# A nanobody on the loops of a bacterial CHRD domain

The surface that this nanobody covered, on a bacterial CHRD domain-containing protein, was mostly loops. They offered prolines, small side chains and a lysine, while neighbouring strands supplied histidines and an alanine.

Target sequence: MRGVHLAPQNNSGESGTATLTKQSDKQTKVVLAVTGGPAGVSQPVHIHKGSCAKLDPKPAYALSPLVNGKSETVVNASLDDLRKGGYAINGHKSAQQASTYVFCGELGK

Starting nanobody: QVQLVESGGGLVQAGGSLRLSCAASGFDISYGYAHWYRQAPGKEREWVAAISPGGGSTHYADSVKGRFTISRDNAKNTVYLQMNSLKPEDTAVYYCNVEDYSGDRELKFYWGQGTQVTVSA

Predicted starting complex, target first:
């Protein structure tokens, strides 16, 4: 189990953690816990290659949307690959305002 | 060109059912999450349901849990919303939203034009 800090972006007031837990040699459970977001709003979240300063715009892994501050997904990648592969998790304000990012965290930190 | 087209809306009495469809063209829906949203007159568009790319995970707003079921048929490039036990408060324009990053494309969010659902007492 490894915790990754999710820092707010664009003065969103949204922050929290991503917890990565090994499920198998090829699978990792990714759990997001974020505070400060709007109640009942689905906020898109993805894992991208890159840093929070410069992400590959094509997502590497889909995550379940963040709703009421929670998201849980089993991704088809090993824990070591996610931690060492130069990935970050980011979140969008909403599907309607998808160009606005609200948090990000680098999985190798 | 990319297009999402919703259908299946209409007028129904409270307690009734409708099945909405969202047909996609110009891209492959199988890579991203698909969603249904709705917008009642004078209100902001609100999230209703989400389904994972493979269809293995579904999520619902509290107001529709147990009454609505989202599904997808990736071979037909289509997303569905089965709406049961409809209430007048479900009256809204229903929108399909699909995440697309197929091939080497960067993440895009596409919206349909909407289909009207009206639930009478």
């Amino acid at each position: 189990m490894r915790g990754v800090h999710l820092a707010p972006q664009n003065n969103s007031g949204e922050s929290g953690t991503a917890t990565l837990t090994k499920q198998s040699d090829k699978q990792t459970k990714v759990v997001l816990a974020v505070t400060g977001g709007p109640a009942g709003v689905s906020q898109p979240v993805h894992i991208h290659k890159g840093s929070c300063a410069k992400l590959d715009p094509k997502p590497a892994y889909a995550l379940s949307p963040l709703v009421n501050g929670k998201s849980e997904t089993v991704v088809n990648a090993s824990l070591d690959d996610l931690r060492k592969g130069g990935y970050a998790i980011n979140g969008h304000k909403s599907a309607q305002q998808a160009s606005t990012y609200v948090f990000c965290g680098e999985l190798g930190k | 060109q990319v297009q999402l087209v919703e259908s299946g809306g209409g007028l129904v009495q409270a307690g009734g059912s409708l099945r909405l469809s969202c047909a996609a063209s110009g891209f492959d829906i199988s890579y991203g999450y698909a969603h249904w949203y709705r917008q009642a007159p004078g209100k902001e568009r609100e999230w209703v349901a989400a389904i994972s790319p493979g269809g293995g995970s579904t999520h619902y707003a509290d107001s529709v849990k147990g009454r609505f079921t989202i599904s997808r048929d990736n071979a037909k490039n289509t997303v569905y919303l089965q709406m049961n036990s409809l209430k007048p408060e479900d009256t809204a324009v229903y929108y399909c939203n699909v995440e697309d990053y197929s091939g080497d494309r960067e993440l895009k969010f596409y919206w349909g034009q909407g289909t009207q659902v009206t639930v009478s007492a």

Nothing here came from a binding experiment: every structure and every outcome was computed. Numbering is sequential along each chain, with no antibody scheme.

In the starting model, the binder's CDR1 lay against target Ala62 to Pro65, its framework reached target Ser42, Val67, Ala95 and Gln96, and its CDR3 spread from target Pro57 across His46 to His92. A script chose the substitutions, and each candidate was built on, and compared with, the current lead.

## Around target Lys58 and Ala62

We began with Ala34Asn/Gly103Arg. Binder Ala34 had no stable contact, while Gly103 hydrogen-bonded through its backbone to target Lys58. Predicted affinity was far lower. Asn34 stayed out of contact and Arg103 only grazed the lysine, although binder Asp104 gained a salt bridge to it. The loop may have needed glycine's flexibility, but Asn34 could also have disturbed the fold.

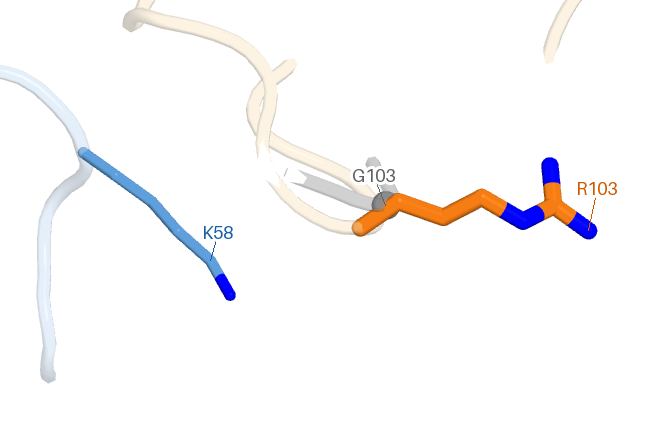
Gly103Arg beside target Lys58, with the old side chain in gray, the new one in orange and the target in blue. Dashes in these pictures mark polar contacts in a single prediction; the text goes by what most predictions agree on, which may be fewer bonds.

Gly103Ser/Arg105Lys replaced the same glycine, along with an arginine that brushed target Lys58. This candidate scored far below the starting design. It had no reliable placement on the target, so a need for glycine remained plausible but unproven.

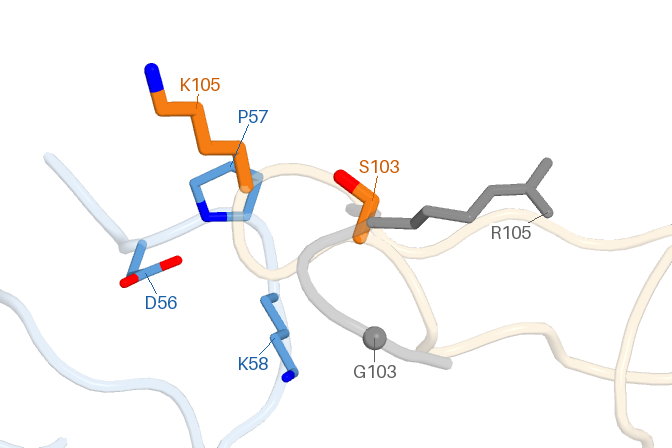
Gly103Ser/Arg105Lys laid onto the earlier design's pose, with target Asp56, Pro57 and Lys58.

Tyr33His/Tyr101Trp changed two aromatic rings. Binder Tyr33 had covered target Ala62 to Pro65 and hydrogen-bonded to the Ser64 backbone, while Tyr101 had rested on target Lys58 and Pro59. The pair was predicted to strengthen binding and became the current lead. His33 kept only target Pro65, which binder His35 let go, but Trp101 added target His46 and Ala62 to the tyrosine's contacts. The broader indole probably covered this patch better, though the two effects were not separated.

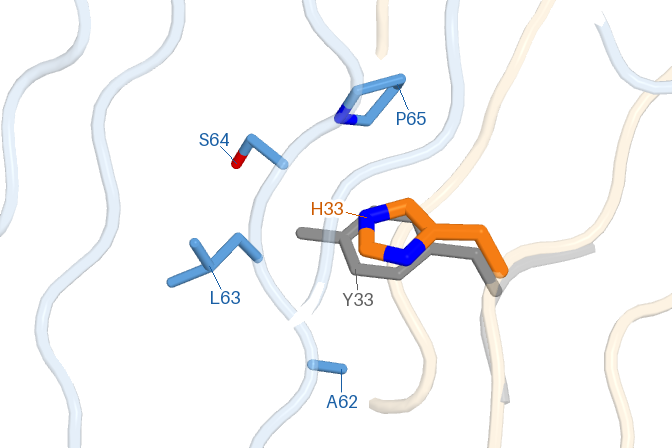
Tyr33His with target Ala62, Leu63, Ser64 and Pro65.

## CDR3 and the target histidines

In Ala50Pro/Phe109Trp, the alanine had only skimmed target Pro65, whereas the phenylalanine had sat among target Pro44, His92, Ala95 and Ala98. These substitutions were expected to reduce affinity sharply. Pro50 settled against target Pro65, and Trp109 reached target His46 but lost His92 and Ala95. Binder Tyr37 also lost target Gln96. The indole may have been too bulky here, or proline may have strained the backbone.

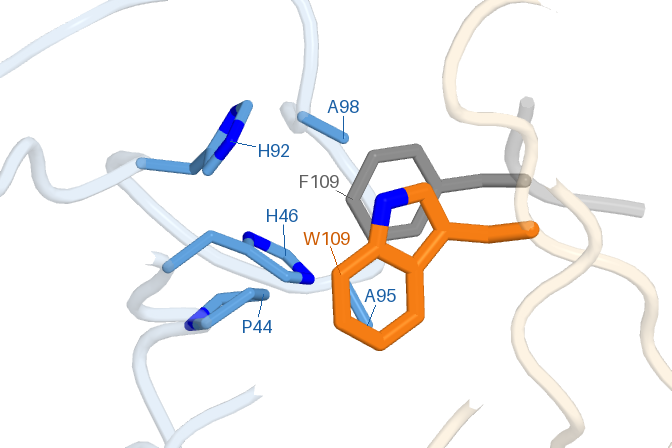
Phe109Trp among target Pro44, His46, His92, Ala95 and Ala98.

Leu107Gln/Phe109Tyr changed that phenylalanine together with binder Leu107, which lay against target His46 and Pro59 and shared a backbone-to-backbone hydrogen bond with Pro57. Predicted affinity was much lower, and no dependable complex emerged. Both substitutions put polar groups in place of plain hydrocarbon, and burying them may have been costly.

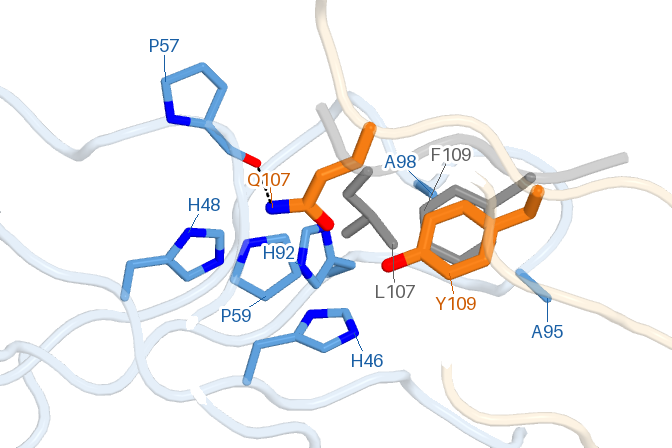
Leu107Gln/Phe109Tyr with target residues including His46, Pro57, Pro59 and His92.

Next came His59Arg/Phe109Leu, replacing a binder histidine on target Pro65 and the ring beside target His92. It scored far below the current lead, with its position on the target uncertain. Leucine kept the hydrophobic character but perhaps lacked the necessary flat face; the long, charged arginine could equally have been responsible.

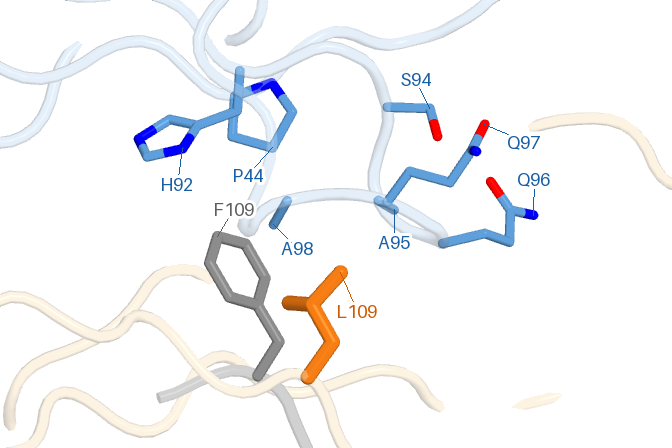
Phe109Leu with target residues including Pro44, His92, Ala95 and Ala98.

Trp101Gln/Gly103Arg exchanged the indole spanning target His46, Lys58, Pro59 and Ala62, and the glycine bonded to Lys58. The combination was predicted to weaken binding greatly. There were no trustworthy contacts to inspect, but losing the aromatic surface and placing a positive charge near a lysine were both plausible costs.

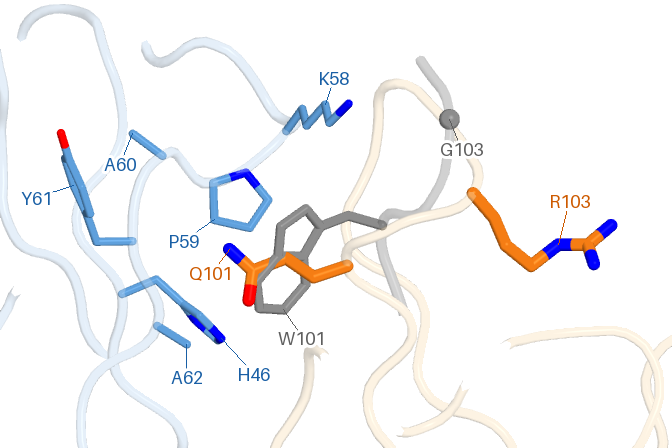
Trp101Gln/Gly103Arg beside target His46 and the stretch from Lys58 to Ala62.

With Leu107Phe/Phe109Tyr, the binder side chains resting on target His46 and His92 both grew. Predicted affinity was far lower, and the binding arrangement was unresolved. Crowding between the two rings was one possible cause, and the added hydroxyl another.

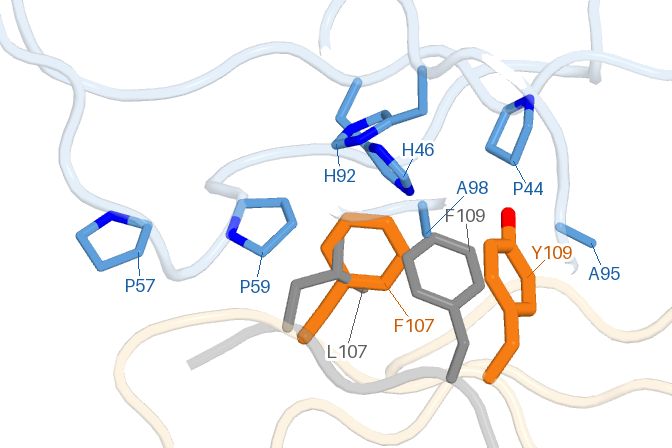
Leu107Phe/Phe109Tyr with target residues including Pro44, His46, Pro59 and His92.

## CDR2 and the returning arm of CDR3

Ser57Asp/Asp104Tyr involved two glancing contacts, binder Ser57 with target Ser64 and binder Asp104 with target Lys58. The candidate scored far below the current lead. Both new residues remained marginal, binder His33 gained a hydrogen bond to the target Leu63 backbone, and binder Arg45 traded its backbone hydrogen bond with target Gln96 for packing. These small shifts did not explain so large a drop.

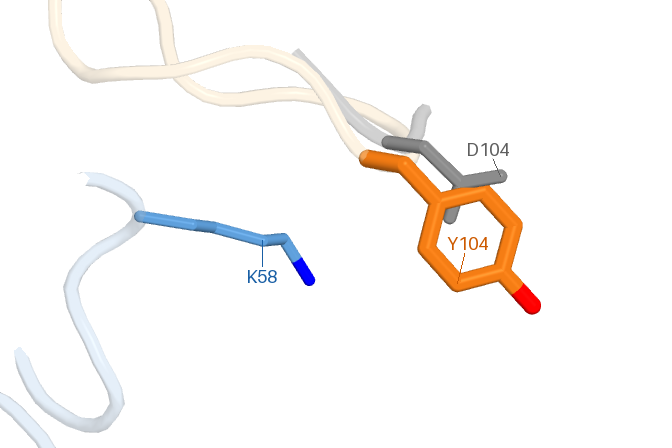
Asp104Tyr beside target Lys58.

Lys108Arg altered a binder residue with no persistent target contact. It was expected to enhance affinity, and it was carried forward into the current lead. Arginine kept the positive charge and made no lasting contact either, so the interface offered no explanation. An indirect effect on the shape of CDR3 was possible.

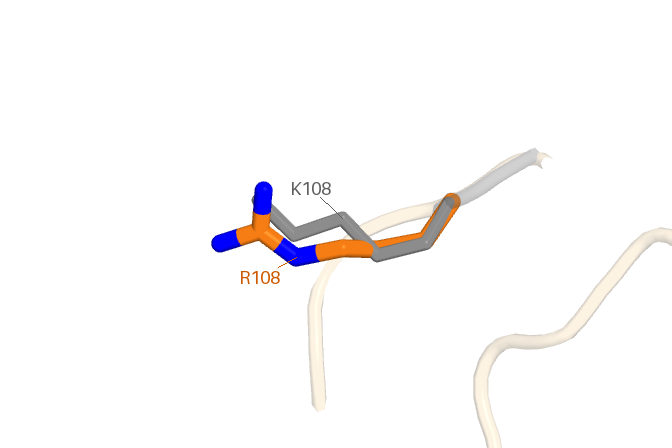
Lys108Arg, with no target residue close enough to be drawn.

Pro53Phe/Leu107Tyr put aromatic rings where proline had met target Ala62 and leucine had met target His46 and Pro59. Predicted affinity was much lower, and the nanobody could not be placed with confidence. As with phenylalanine earlier, a ring may have fitted poorly at 107, although CDR2 had also lost a stiffening proline.

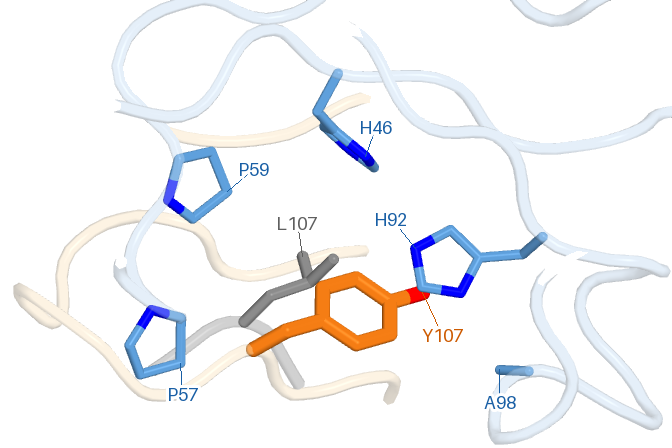
Leu107Tyr laid onto the earlier design's pose, with target His46, Pro57, Pro59, His92 and Ala98.

Leu107Ser changed only the leucine on target His46 and Pro59. This was predicted to weaken binding severely, leaving no credible model of the complex. Serine could in principle have kept the backbone hydrogen bond to target Pro57, so the result pointed to leucine's nonpolar side chain and its fit.

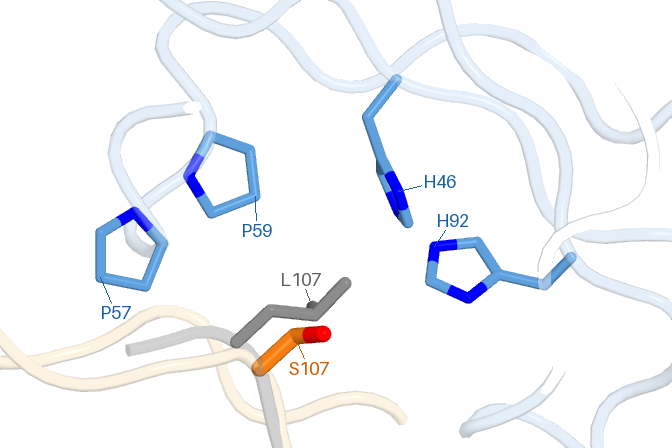
Leu107Ser with target His46, Pro57, Pro59 and His92.

Glu106Asp/Phe109Tyr shortened the glutamate lying on target Pro57 and added a hydroxyl to the ring on target Pro44, His92 and Ala98. It scored far below the current lead and had no well-defined position. Every candidate carrying Tyr109 had now fared similarly, which suggested that the site disfavored the hydroxyl, although that substitution was never made alone.

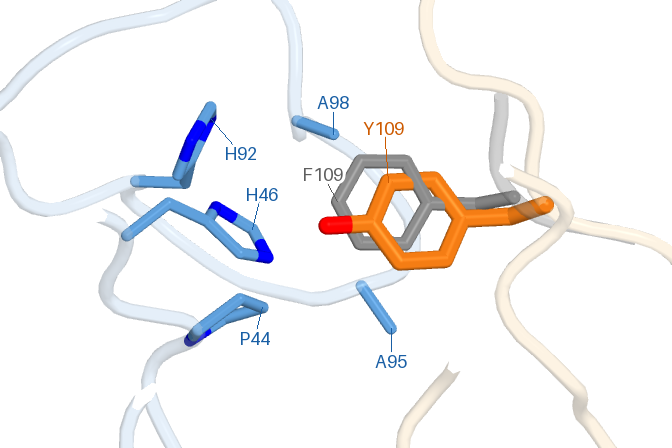
Phe109Tyr among target Pro44, His46, His92, Ala95 and Ala98.

## CDR1, and CDR3 from base to tip

In Asp28Thr/Asn97Met, the aspartate had made no steady contact and the asparagine had just reached target Ala95. Predicted affinity was higher, and this candidate became the current lead. Neither new residue engaged the target more closely. Elsewhere, binder His33 gained target Ala62, binder Ala50 gained target Pro65, and binder His59 left that proline to hydrogen-bond with target Ser64. Binder Tyr37 lost target Ala95 and Gln96. The nanobody may have settled a little differently, but neither substitution could be credited alone.

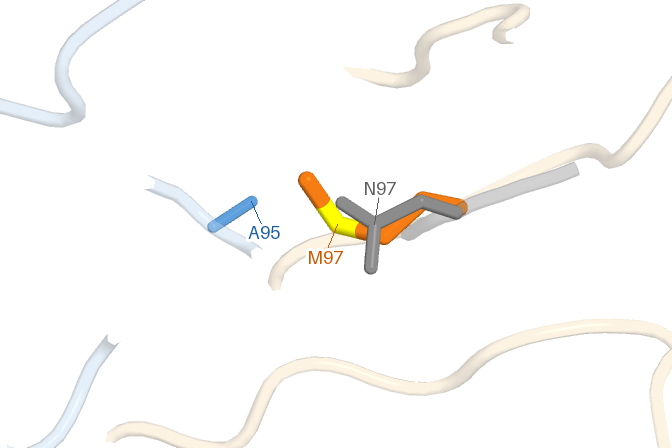
Asn97Met beside target Ala95.

Trp101Leu replaced the indole on target His46, Lys58, Pro59 and Ala62 with a branched side chain. It was expected to reduce affinity greatly. Leu101 retained only Pro59 and Ala62, binder Pro53 lost target Ala62, and binder Asp104 lost the salt bridge it had by then formed with target Lys58. Hydrophobicity was apparently insufficient without tryptophan's reach.

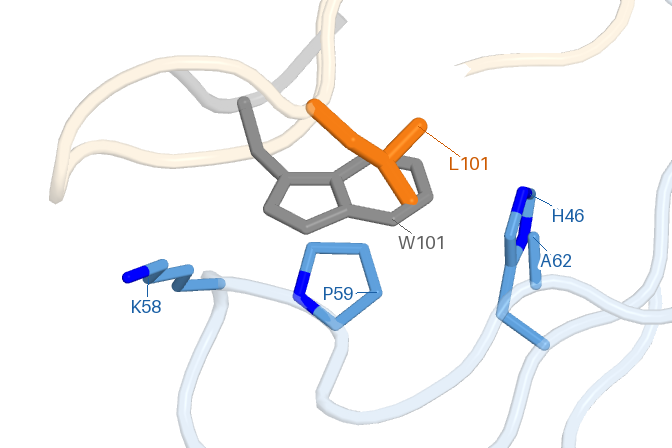
Trp101Leu with target His46, Lys58, Pro59 and Ala62.

Glu106Pro swapped the glutamate against target Pro57 for a rigid, uncharged ring. Predicted affinity was about the same, and the current lead stayed. Pro106 preserved the contact, suggesting that this packing did not depend on a negative charge.

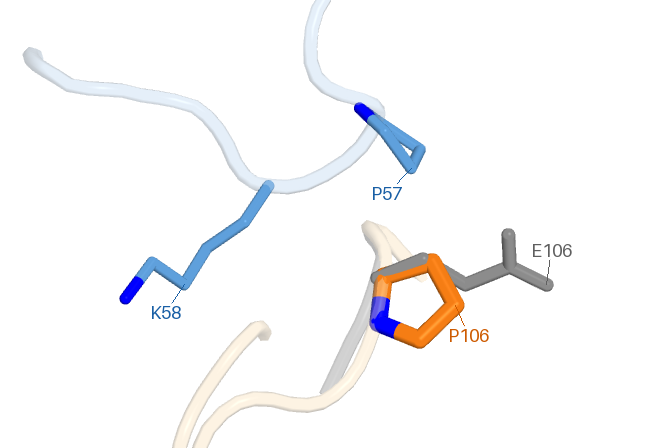
Glu106Pro beside target Pro57 and Lys58.

His33Ile/Met97Tyr changed a histidine that now lay along target Ala62, Leu63 and Ser64, and a methionine at the edge of target Ala95. The pair was predicted to weaken binding markedly, and gave no reliable structure for the complex. Branched isoleucine may have suited that stretch less than a flat ring, or tyrosine may have crowded the base of CDR3.

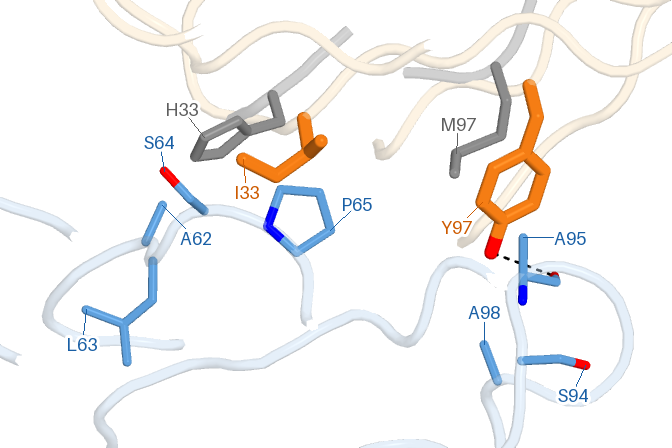
His33Ile/Met97Tyr with target Ala62 to Pro65, Ser94, Ala95 and Ala98.

Thr28Asp/Trp101Tyr restored two starting residues, replacing a threonine without stable contacts and the tryptophan that reached across target His46 and Ala62. It scored far below the current lead. Tyr101 touched only target Lys58 and Pro59, although binder Gly103 regained its backbone hydrogen bond to the lysine. Reduced coverage was the likely cause, as with leucine, but Asp28 may have contributed.

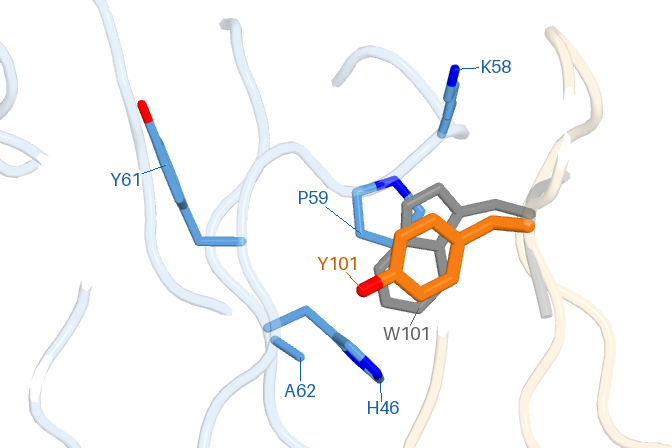
Trp101Tyr with target His46, Lys58, Pro59, Tyr61 and Ala62.

Asp104Asn/Glu106Met neutralized the aspartate paired with target Lys58 and the glutamate resting on target Pro57. Predicted affinity was essentially unchanged, and the substitutions were not kept. Asn104 hydrogen-bonded to the lysine and Met106 lay against the proline, so neutral side chains seemed able to do both jobs.

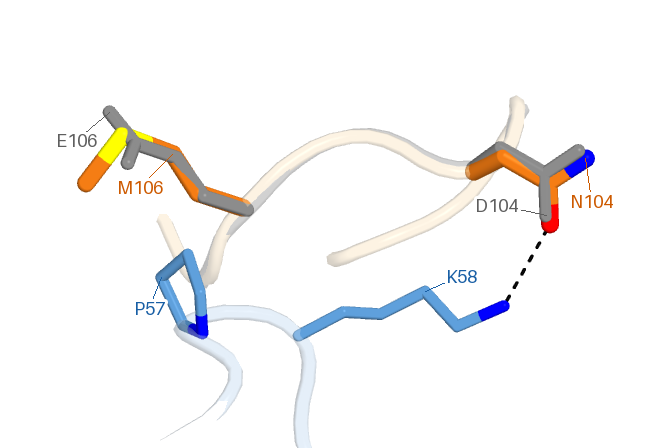
Asp104Asn/Glu106Met beside target Pro57 and Lys58.

## The whole interface

The best design carried Asp28Thr/Tyr33His/Asn97Met/Tyr101Trp/Lys108Arg. Its predicted affinity was far higher than that of the starting nanobody, and its interface was modelled with confidence.

Final nanobody: QVQLVESGGGLVQAGGSLRLSCAASGFTISYGHAHWYRQAPGKEREWVAAISPGGGSTHYADSVKGRFTISRDNAKNTVYLQMNSLKPEDTAVYYCMVEDWSGDRELRFYWGQGTQVTVSA

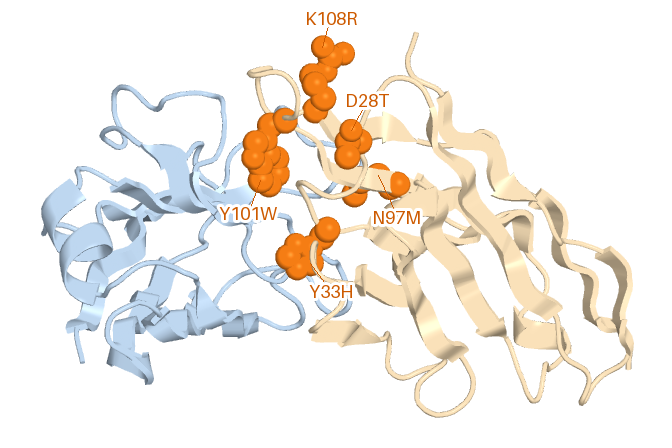
The final complex, with the target in pale blue, the binder in pale orange and the side chains that differ from the start as orange spheres.

So what did this target want from a binder? The predictions favored closely fitted, largely nonpolar CDR3 side chains against its prolines and histidines: tryptophan at 101 across target His46, Lys58, Pro59 and Ala62; leucine at 107 on target His46 and Pro59, with its backbone bonded to Pro57; and phenylalanine at 109 against target Pro44 and His92. Single substitutions supported the first two, while the case for Phe109 rested on pairs.

Around them, the favored design had His33 along target Ala62 to Ser64, Glu99 hydrogen-bonded to target His46, Trp47 on target Ser42 and Val67, and Trp111 on target Ala95 and Gln96, though the last three were never varied. Binder position 104 accepted aspartate or asparagine as a partner for target Lys58, and 106 accepted glutamate, proline or methionine. Arg108 and the Thr28/Met97 pair were favored despite little or no direct contact.

The predictions argued against smaller side chains at 101 and polar or aromatic ones at 107. With less certainty, because other substitutions always came along, they also argued against replacing Phe109 or Gly103.